# Fitting a nanobody to holo-[acyl-carrier-protein] synthase

The surface this nanobody covers on bacterial holo-[acyl-carrier-protein] synthase is a patch of strands and loops bordered by helices. It offers a mix of aromatic and aliphatic side chains, charged groups and accessible backbone.

Target sequence: MEIGTDIIEISRIDYLRGKYPKFCSRIFTSREIAYCEQKKYPSQHYAARFAAKESILKALGKEDIGSIPFKDLEIINGPSGKPEVYFYGKARALIQKKGIKEIKVSLSHSKNYAIAIAQIW

Starting nanobody (VHH): QVQLQESGGGLVQAGGSLRLSCAASGRTSSINAMGWFRQAPGKEREFVAAVLLGIGDTYYADSVKGRFTISRDNAKNTVFLQMNSLKPEDTAVYYCAGSRNNLNYDQPSLADYWGKGTQVTVSS

Predicted starting complex, target first:
Amino acid sequence: MEIGTDIIEISRIDYLRGKYPKFCSRIFTSREIAYCEQKKYPSQHYAARFAAKESILKALGKEDIGSIPFKDLEIINGPSGKPEVYFYGKARALIQKKGIKEIKVSLSHSKNYAIAIAQIW
Amino acid sequence: QVQLQESGGGLVQAGGSLRLSCAASGRTSSINAMGWFRQAPGKEREFVAAVLLGIGDTYYADSVKGRFTISRDNAKNTVFLQMNSLKPEDTAVYYCAGSRNNLNYDQPSLADYWGKGTQVTVSS
């Protein structure tokens, strides 16, 4: 079992979204963007997903993650509101190579911060 | 406990069509992916098709793309495999499979639940 965690200031995500036109499309899938943009305060939802992706990559280990695009990971809430993780491309290849059987993530945010934790088995 | 029940197999002529069904019962809320594998005599069990129940995305083995379609009902407890343009090479026992996660939907050694299988025979 491996664990990864990440915390990020929501204002930093808000800044990046405003400053760099390609920031969101480089990091998030179209489904993630659609979800976040429907929210009253999109930046906190983007920040939580960014922290989740960082947490997952940390749990997978530094040696293998340098070339994995963040868009290869997708965080979608299921019907109960629980976050589920989907893997594509290079990320999926790495999951299969490592024999990973299960990944769980949890996300939360306050006014100023978003945090995520990931566990892999 | 989860139980998977296949139906719809049978004998069909080449070029014909068949529709397989797989009904899931029991603790079905634990299933995040469902799909189909097949095994011809003397061969390893191989991936055919899968659907990720949370997002609805579908995946197919190259050998069946364009001919087979996986779908599900609104309750997510039943999946279907529509098999068109059948070939003698499609002859196999078809197994429904379920997984508690969405990671390994195309790997038979990592499926959590299996049905008993249904024979599909395609005559030339």

Every outcome here comes from scoring the interface of a predicted structure, so both are computed rather than measured. Numbering runs sequentially along each chain, without an antibody scheme.

The starting model relies on two binder loops. In CDR2, Leu52 and Ile55 lie against target Tyr86, and Asp57 pairs with target Arg31. In CDR3, residues 101 to 106 meet the target's backbone, its hydrophobic side chains and its Arg92. Each variant is made from the best design so far, called the parent, and compared with it.

## Variant 1

Asp57→Leu scores far below the parent. In the parent, this CDR2 aspartate forms a salt bridge with Arg31 on a target helix. Leucine is similar in size but has no charge to offer the arginine. The variant cannot be placed reliably on the target, which suggests that the charge pair helps hold this binding orientation.

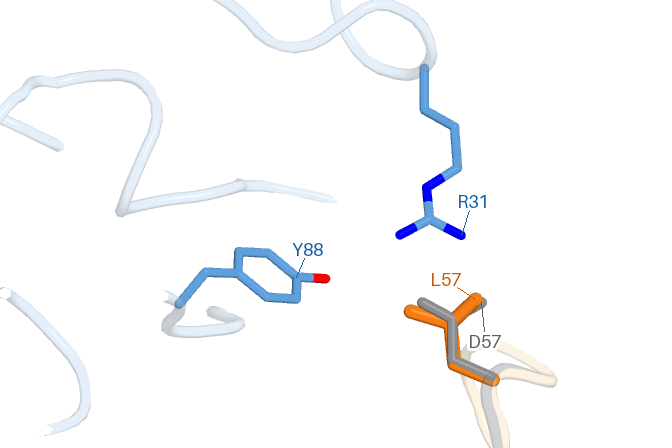
Asp57→Leu overlaid on the parent's pose near target Arg31 and Tyr88, with the old side chain gray, the new one orange and target residues blue. Throughout, dashed lines are the polar contacts of just the one model drawn; some don't hold up in repeat predictions, and the text doesn't count them.

## Variant 2

The predicted effect of Gly54→Glu + Ile55→Val + Asp57→Glu + Leu103→Ser is strongly negative, and no dependable pose emerges. Binder Ile55 normally rests against target Arg31, Ile76 and Tyr86, while Leu103 in CDR3 meets target Phe87, Glu102 and Ile103. Valine and serine both remove nonpolar surface. That may explain the loss, although either new glutamate could contribute.

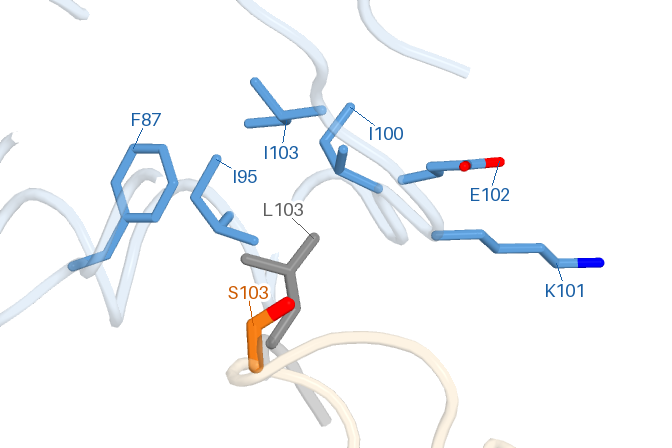
Leu103→Ser on the parent's pose, among target residues including Phe87, Ile95, Glu102 and Ile103.

## Variant 3

Leu52→Val + Ile55→Trp + Tyr59→Val + Gln107→Leu comes out far behind in the prediction. Binder Leu52 and Ile55 share the target's Tyr86, and here one shrinks while the other grows much larger. Positions 59 and 107 only graze the target in the parent. A spoiled fit around Tyr86 is plausible, but the variant yields no trustworthy complex to inspect.

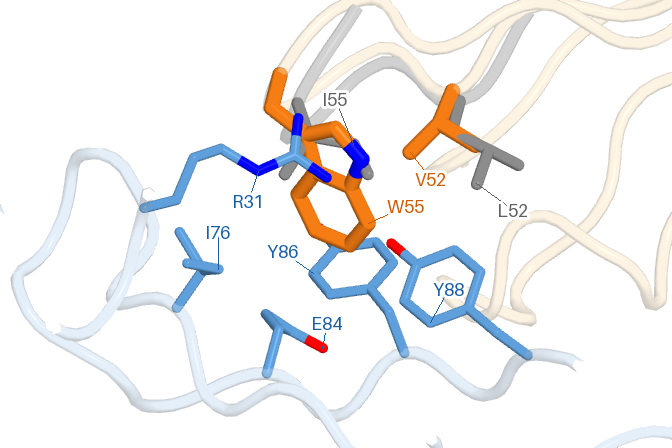
Ile55→Trp + Leu52→Val superimposed on the parent's pose, with target Arg31, Ile76 and Tyr86.

## Variant 4

On its own, Asn102→Ser scores far below the parent. The CDR3 asparagine hydrogen-bonds to the backbone of target Val85 and leans on the neighboring Tyr86. Serine is also polar, but may be too short to fit against this strand in the same way. The model finds no convincing placement.

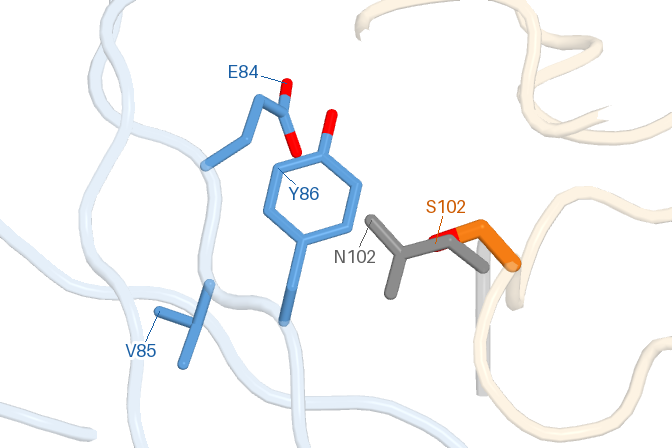
Asn102→Ser on the parent's pose beside target Glu84, Val85 and Tyr86.

## Variant 5

For Leu52→Met + Gly54→Gln + Ile55→Leu + Asp106→Pro, the predicted effect is large and negative. The CDR2 replacements reshape the surface facing target Tyr86. In CDR3, proline removes the salt bridge from binder Asp106 to target Arg92 and restricts the loop's backbone. The resulting pose is uncertain, and either loop could be responsible.

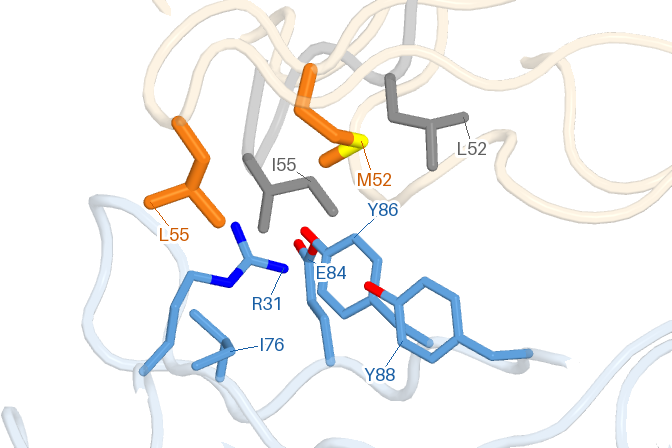
Ile55→Leu + Leu52→Met with target Arg31, Ile76, Glu84, Tyr86 and Tyr88.

## Variant 6

Asn32→Lys scores above the parent. This CDR1 asparagine only brushes Glu84 on a target strand, whereas lysine lies against it and forms a salt bridge. The longer reach and positive charge appear to turn a marginal contact into a useful one. Lys32 is carried forward in the new parent.

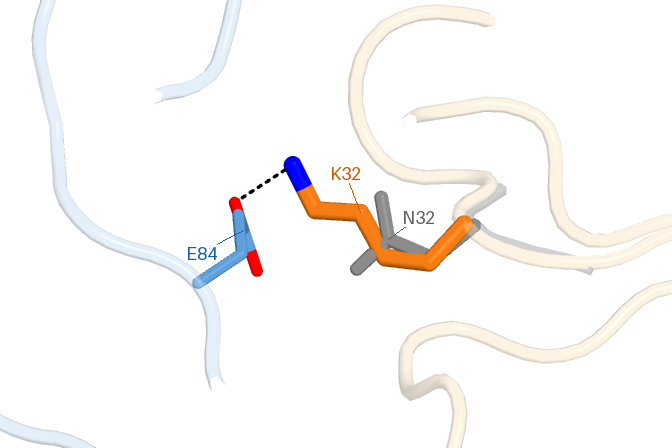
Asn32→Lys next to target Glu84.

## Variant 7

Asp57→Gln + Asn102→Tyr + Gln107→Tyr + Leu110→Gln comes out about level with the parent. The modelled nanobody, however, sits differently. Position 57 leaves target Arg31 to contact Tyr15, Leu16 and Tyr20, with hydrogen bonds to Lys19 and Tyr20. Position 102 moves from target Tyr86 to Ile27, position 110 gives up target Lys101, and binder Tyr107 has no steady partner.

The tie therefore says little about whether the original site tolerates these replacements. The parent is retained.

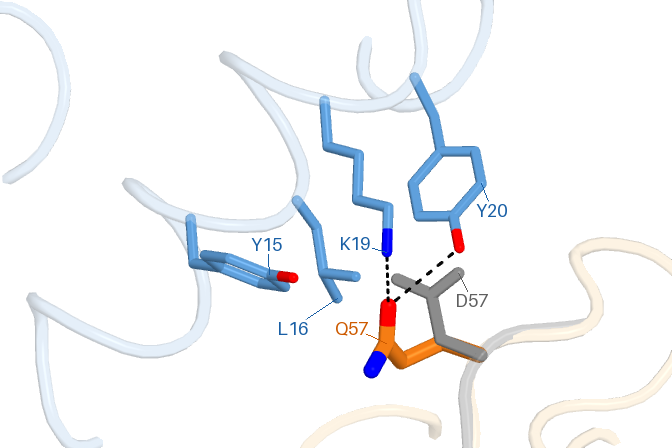
Asp57→Gln, with the parent laid onto the new pose near target Tyr15, Leu16, Lys19 and Tyr20.

## Variant 8

Asn102→Pro + Leu103→Tyr + Asn104→Tyr + Leu110→Arg falls far behind in the prediction, with no reliable pose. In the parent, Asn102 and Leu103 cover target Tyr86 and Phe87, Asn104 hydrogen-bonds to the backbone of target Ile100, and Leu110 rests on target Lys101. A proline followed by bulky rings may distort this closely fitted stretch, while arginine would bring a positive charge toward the lysine.

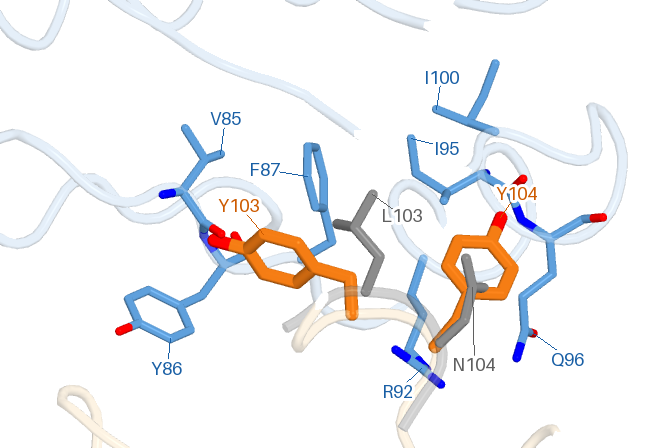
Leu103→Tyr + Asn104→Tyr overlaid on the parent's pose, with target Phe87, Arg92, Ile95 and Ile100.

## Variant 9

The predicted effect of Asn102→Asp is strongly negative. In the current parent, the asparagine's main contact is with target Tyr86. Aspartate keeps nearly the same shape, yet the model no longer settles on a pose. A likely reason is that a charged group lacking the amide's hydrogen-bond donor sits poorly against this strand, close to target Glu84.

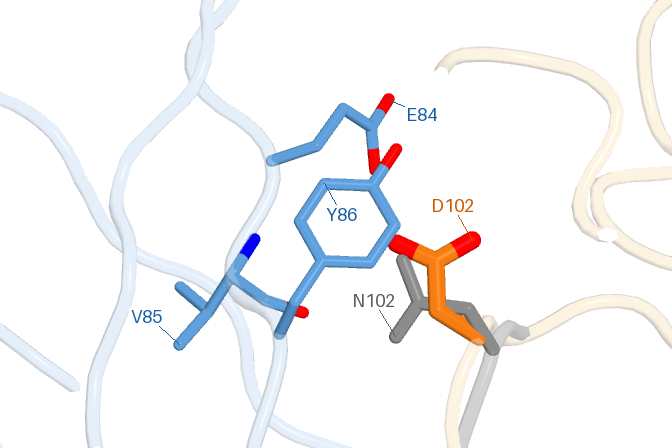
Asn102→Asp placed on the parent's pose by target Glu84, Val85 and Tyr86.

## Variant 10

With Asp106→Ser, the design scores far below the parent. The salt bridge to target Arg92 disappears, and serine only skims Arg92 and Gln96 on that helix. Binder Leu110 also loses its contact with target Lys101. Binder Tyr105 gains a hydrogen bond to Arg92, but this neutral partner apparently cannot make up for the losses.

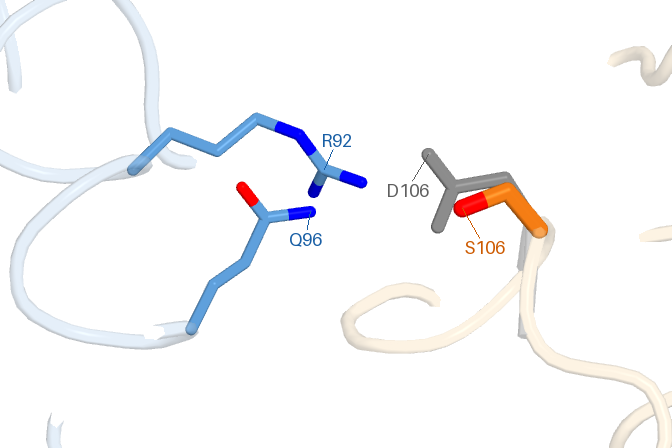
Asp106→Ser beside target Arg92 and Gln96.

## Variant 11

Asn101→Ser scores about the same as the parent. The asparagine's hydrogen bond to the backbone of target Lys101 gives way to a faint touch, while binder Tyr105 gains a hydrogen bond to target Arg92. Either the lost bond matters little or the new one offsets it. The parent stays as it is.

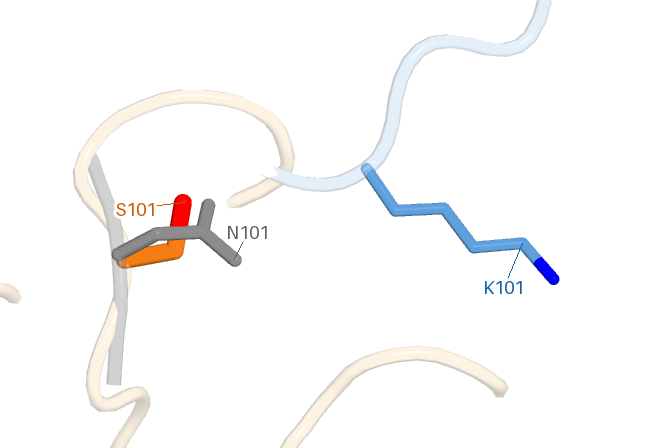
Asn101→Ser near target Lys101.

## Variant 12

In the prediction, Asn102→Pro comes out far behind. Proline removes the amide that lies against target Tyr86 and constrains the CDR3 backbone, and no credible pose remains. Since serine and aspartate also fare badly here, this site seems to favor asparagine's particular combination of length, neutrality and hydrogen bonding.

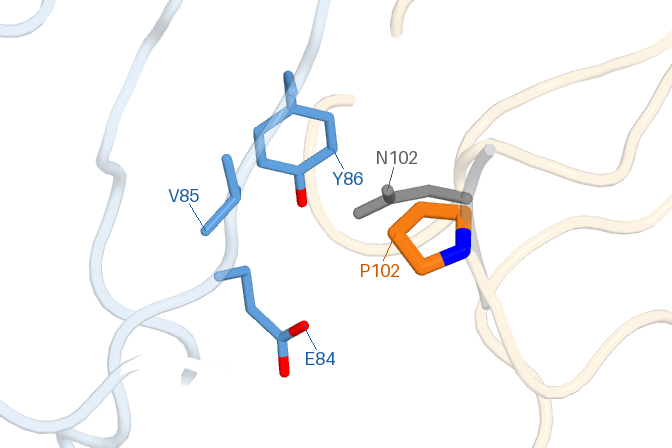
Asn102→Pro superimposed on the parent's pose, with target Glu84, Val85 and Tyr86.

## Variant 13

Leu52→Ile + Gly54→Ser + Ile55→Leu + Leu103→Glu has a large negative predicted effect. The parent's Leu103 nestles against target Phe87, Ile100 and Glu102, so glutamate would put a negative charge among hydrophobic groups and beside another acid. The subtler CDR2 replacements may also disturb the fit at target Tyr86. The variant has no dependable pose in which to check either idea.

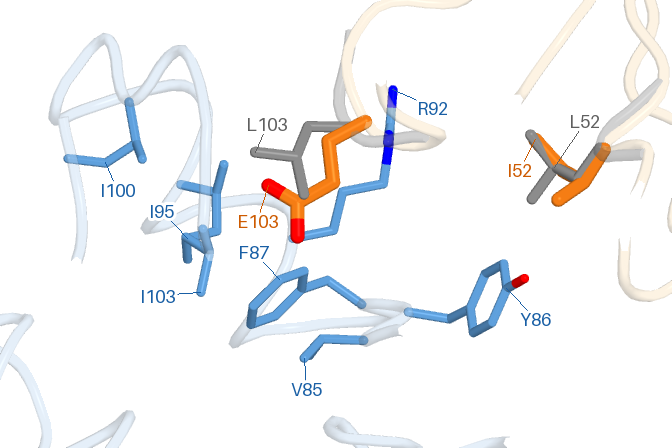
Leu103→Glu + Leu52→Ile on the parent's pose, near target Tyr86, Phe87, Ile100 and Ile103.

## Variant 14

Leu52→Tyr + Gly54→Asp + Tyr59→Ser + Tyr105→Phe scores far below the parent, and its placement is unresolved. Tyrosine at 52 may crowd target Tyr86, and aspartate at 54 could repel target Glu84. Binder Tyr105, which lies along target Arg92, loses its hydroxyl, while position 59 loses the ring that grazes target Tyr88. Their separate costs are unknown.

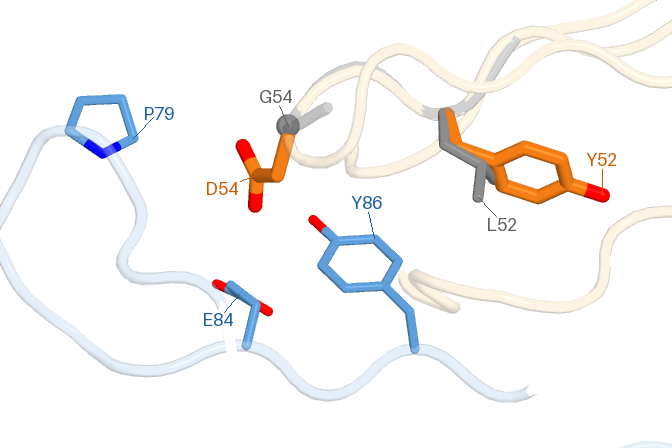
Leu52→Tyr + Gly54→Asp overlaid on the parent's pose, with target Pro79, Glu84 and Tyr86.

## Variant 15

The prediction puts Leu52→Trp + Tyr59→Leu + Leu103→Asn + Tyr105→Pro far behind the parent. Binder Trp52 still contacts target Tyr86, and Leu59 remains peripheral. The larger changes are in CDR3, where Asn103 trades leucine's contacts with target Phe87, Ile100, Glu102 and Arg92 for contact with Ile95 and a hydrogen bond to the Lys101 backbone.

Binder Pro105 lets go of target Arg92, and the unchanged Asn104 loses its bond to the target's Ile100 backbone. This points to a disrupted CDR3 fit without singling out one replacement.

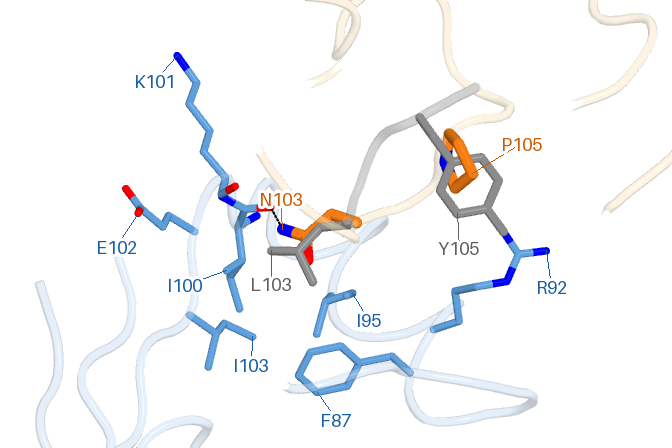
Leu103→Asn + Tyr105→Pro among target Phe87, Arg92, Ile95, Ile100 and Lys101.

## Variant 16

For Asp57→Trp, the predicted effect is strongly negative. An aromatic ring can stack against arginine, but here the salt bridge to target Arg31 is removed and no reliable arrangement takes its place. Together with the leucine result, this suggests that hydrophobic bulk cannot stand in for the aspartate.

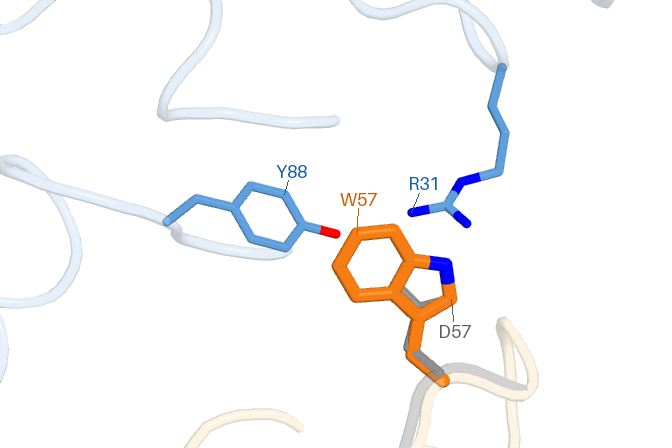
Asp57→Trp on the parent's pose beside target Arg31 and Tyr88.

## Variant 17

Leu52→Phe + Asn102→Ser + Leu103→Arg + Gln107→Leu scores far below the parent and gives no clear pose. Positions 52 and 102 both contact target Tyr86 in the parent, and Asn102→Ser is already costly alone in the starting design. Arginine at 103 may add to the damage by bringing a long, charged side chain toward target Phe87.

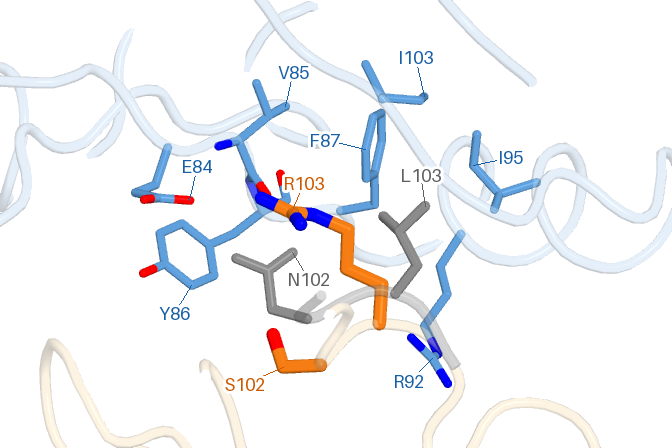
Leu103→Arg + Asn102→Ser laid onto the parent's pose, with target Val85, Tyr86, Phe87 and Arg92.

## Variant 18

Ser29→Phe + Gly54→Tyr + Asn101→Ser + Ala111→Tyr comes out ahead in the prediction. Binder Gly54 hardly reaches target Tyr86, whereas Tyr54 spreads across target Gly78, Pro79 and Glu84, where a strand runs into a loop. Glycine and proline often make a good resting surface for an aromatic ring.

Binder positions 29 and 111 make no lasting target contact before or after. Ser101 gives up the hydrogen bond to the target's Lys101 backbone, and the backbone of binder Leu103 loses its bond to target Arg92. Tyr54 is thus a plausible source of the gain, although no variant isolates it. All four replacements are carried forward.

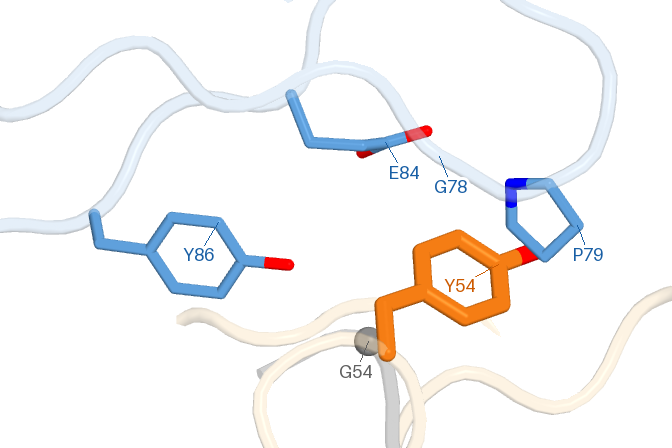
Gly54→Tyr with target Gly78, Pro79, Glu84 and Tyr86.

## The final design and what this target wants

The best design overall is variant 18: QVQLQESGGGLVQAGGSLRLSCAASGRTFSIKAMGWFRQAPGKEREFVAAVLLYIGDTYYADSVKGRFTISRDNAKNTVFLQMNSLKPEDTAVYYCAGSRSNLNYDQPSLYDYWGKGTQVTVSS

It carries Ser29→Phe + Asn32→Lys + Gly54→Tyr + Asn101→Ser + Ala111→Tyr and scores far above the starting nanobody. Its interface is predicted with moderate confidence.

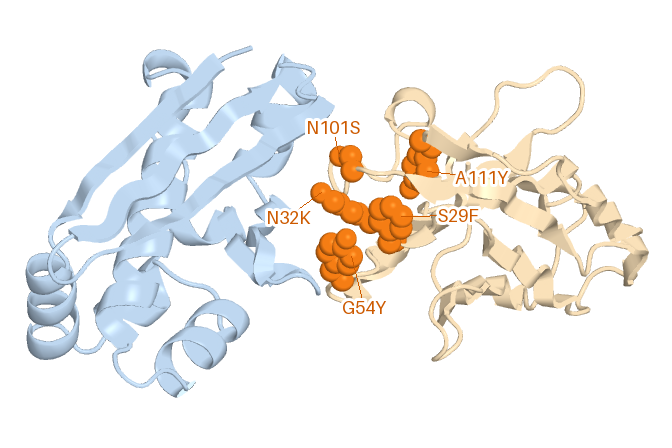
The final complex, with the target pale blue, the binder pale orange and side chains that differ from the start shown as orange spheres.

The predictions favor a binder that complements the target's charges, with Asp57 facing target Arg31, Asp106 facing target Arg92 and Lys32 facing target Glu84. They also favor a neutral asparagine at 102, against target Tyr86. Single replacements support each of these preferences, and they show that position 101 tolerates serine.

The evidence on packing is less direct because it comes from combined replacements. The favored design keeps aliphatic Leu52 and Ile55 on target Tyr86, holds Leu103 against target Phe87, and adds an aromatic ring at 54 over target Gly78 and Pro79. It also retains Asn104 on the target's Ile100 backbone, Tyr105 along target Arg92 and Leu110 on target Lys101.

At this site, the predictions argue against hydrophobic replacements at 57, removing the acid at 106, and serine, aspartate or proline at 102. More tentatively, they disfavor polar or charged side chains at 103 and prolines elsewhere in the contacting stretch of CDR3. What they favor is keeping the central contacts intact while lengthening side chains that fall just short of a compatible patch of the target.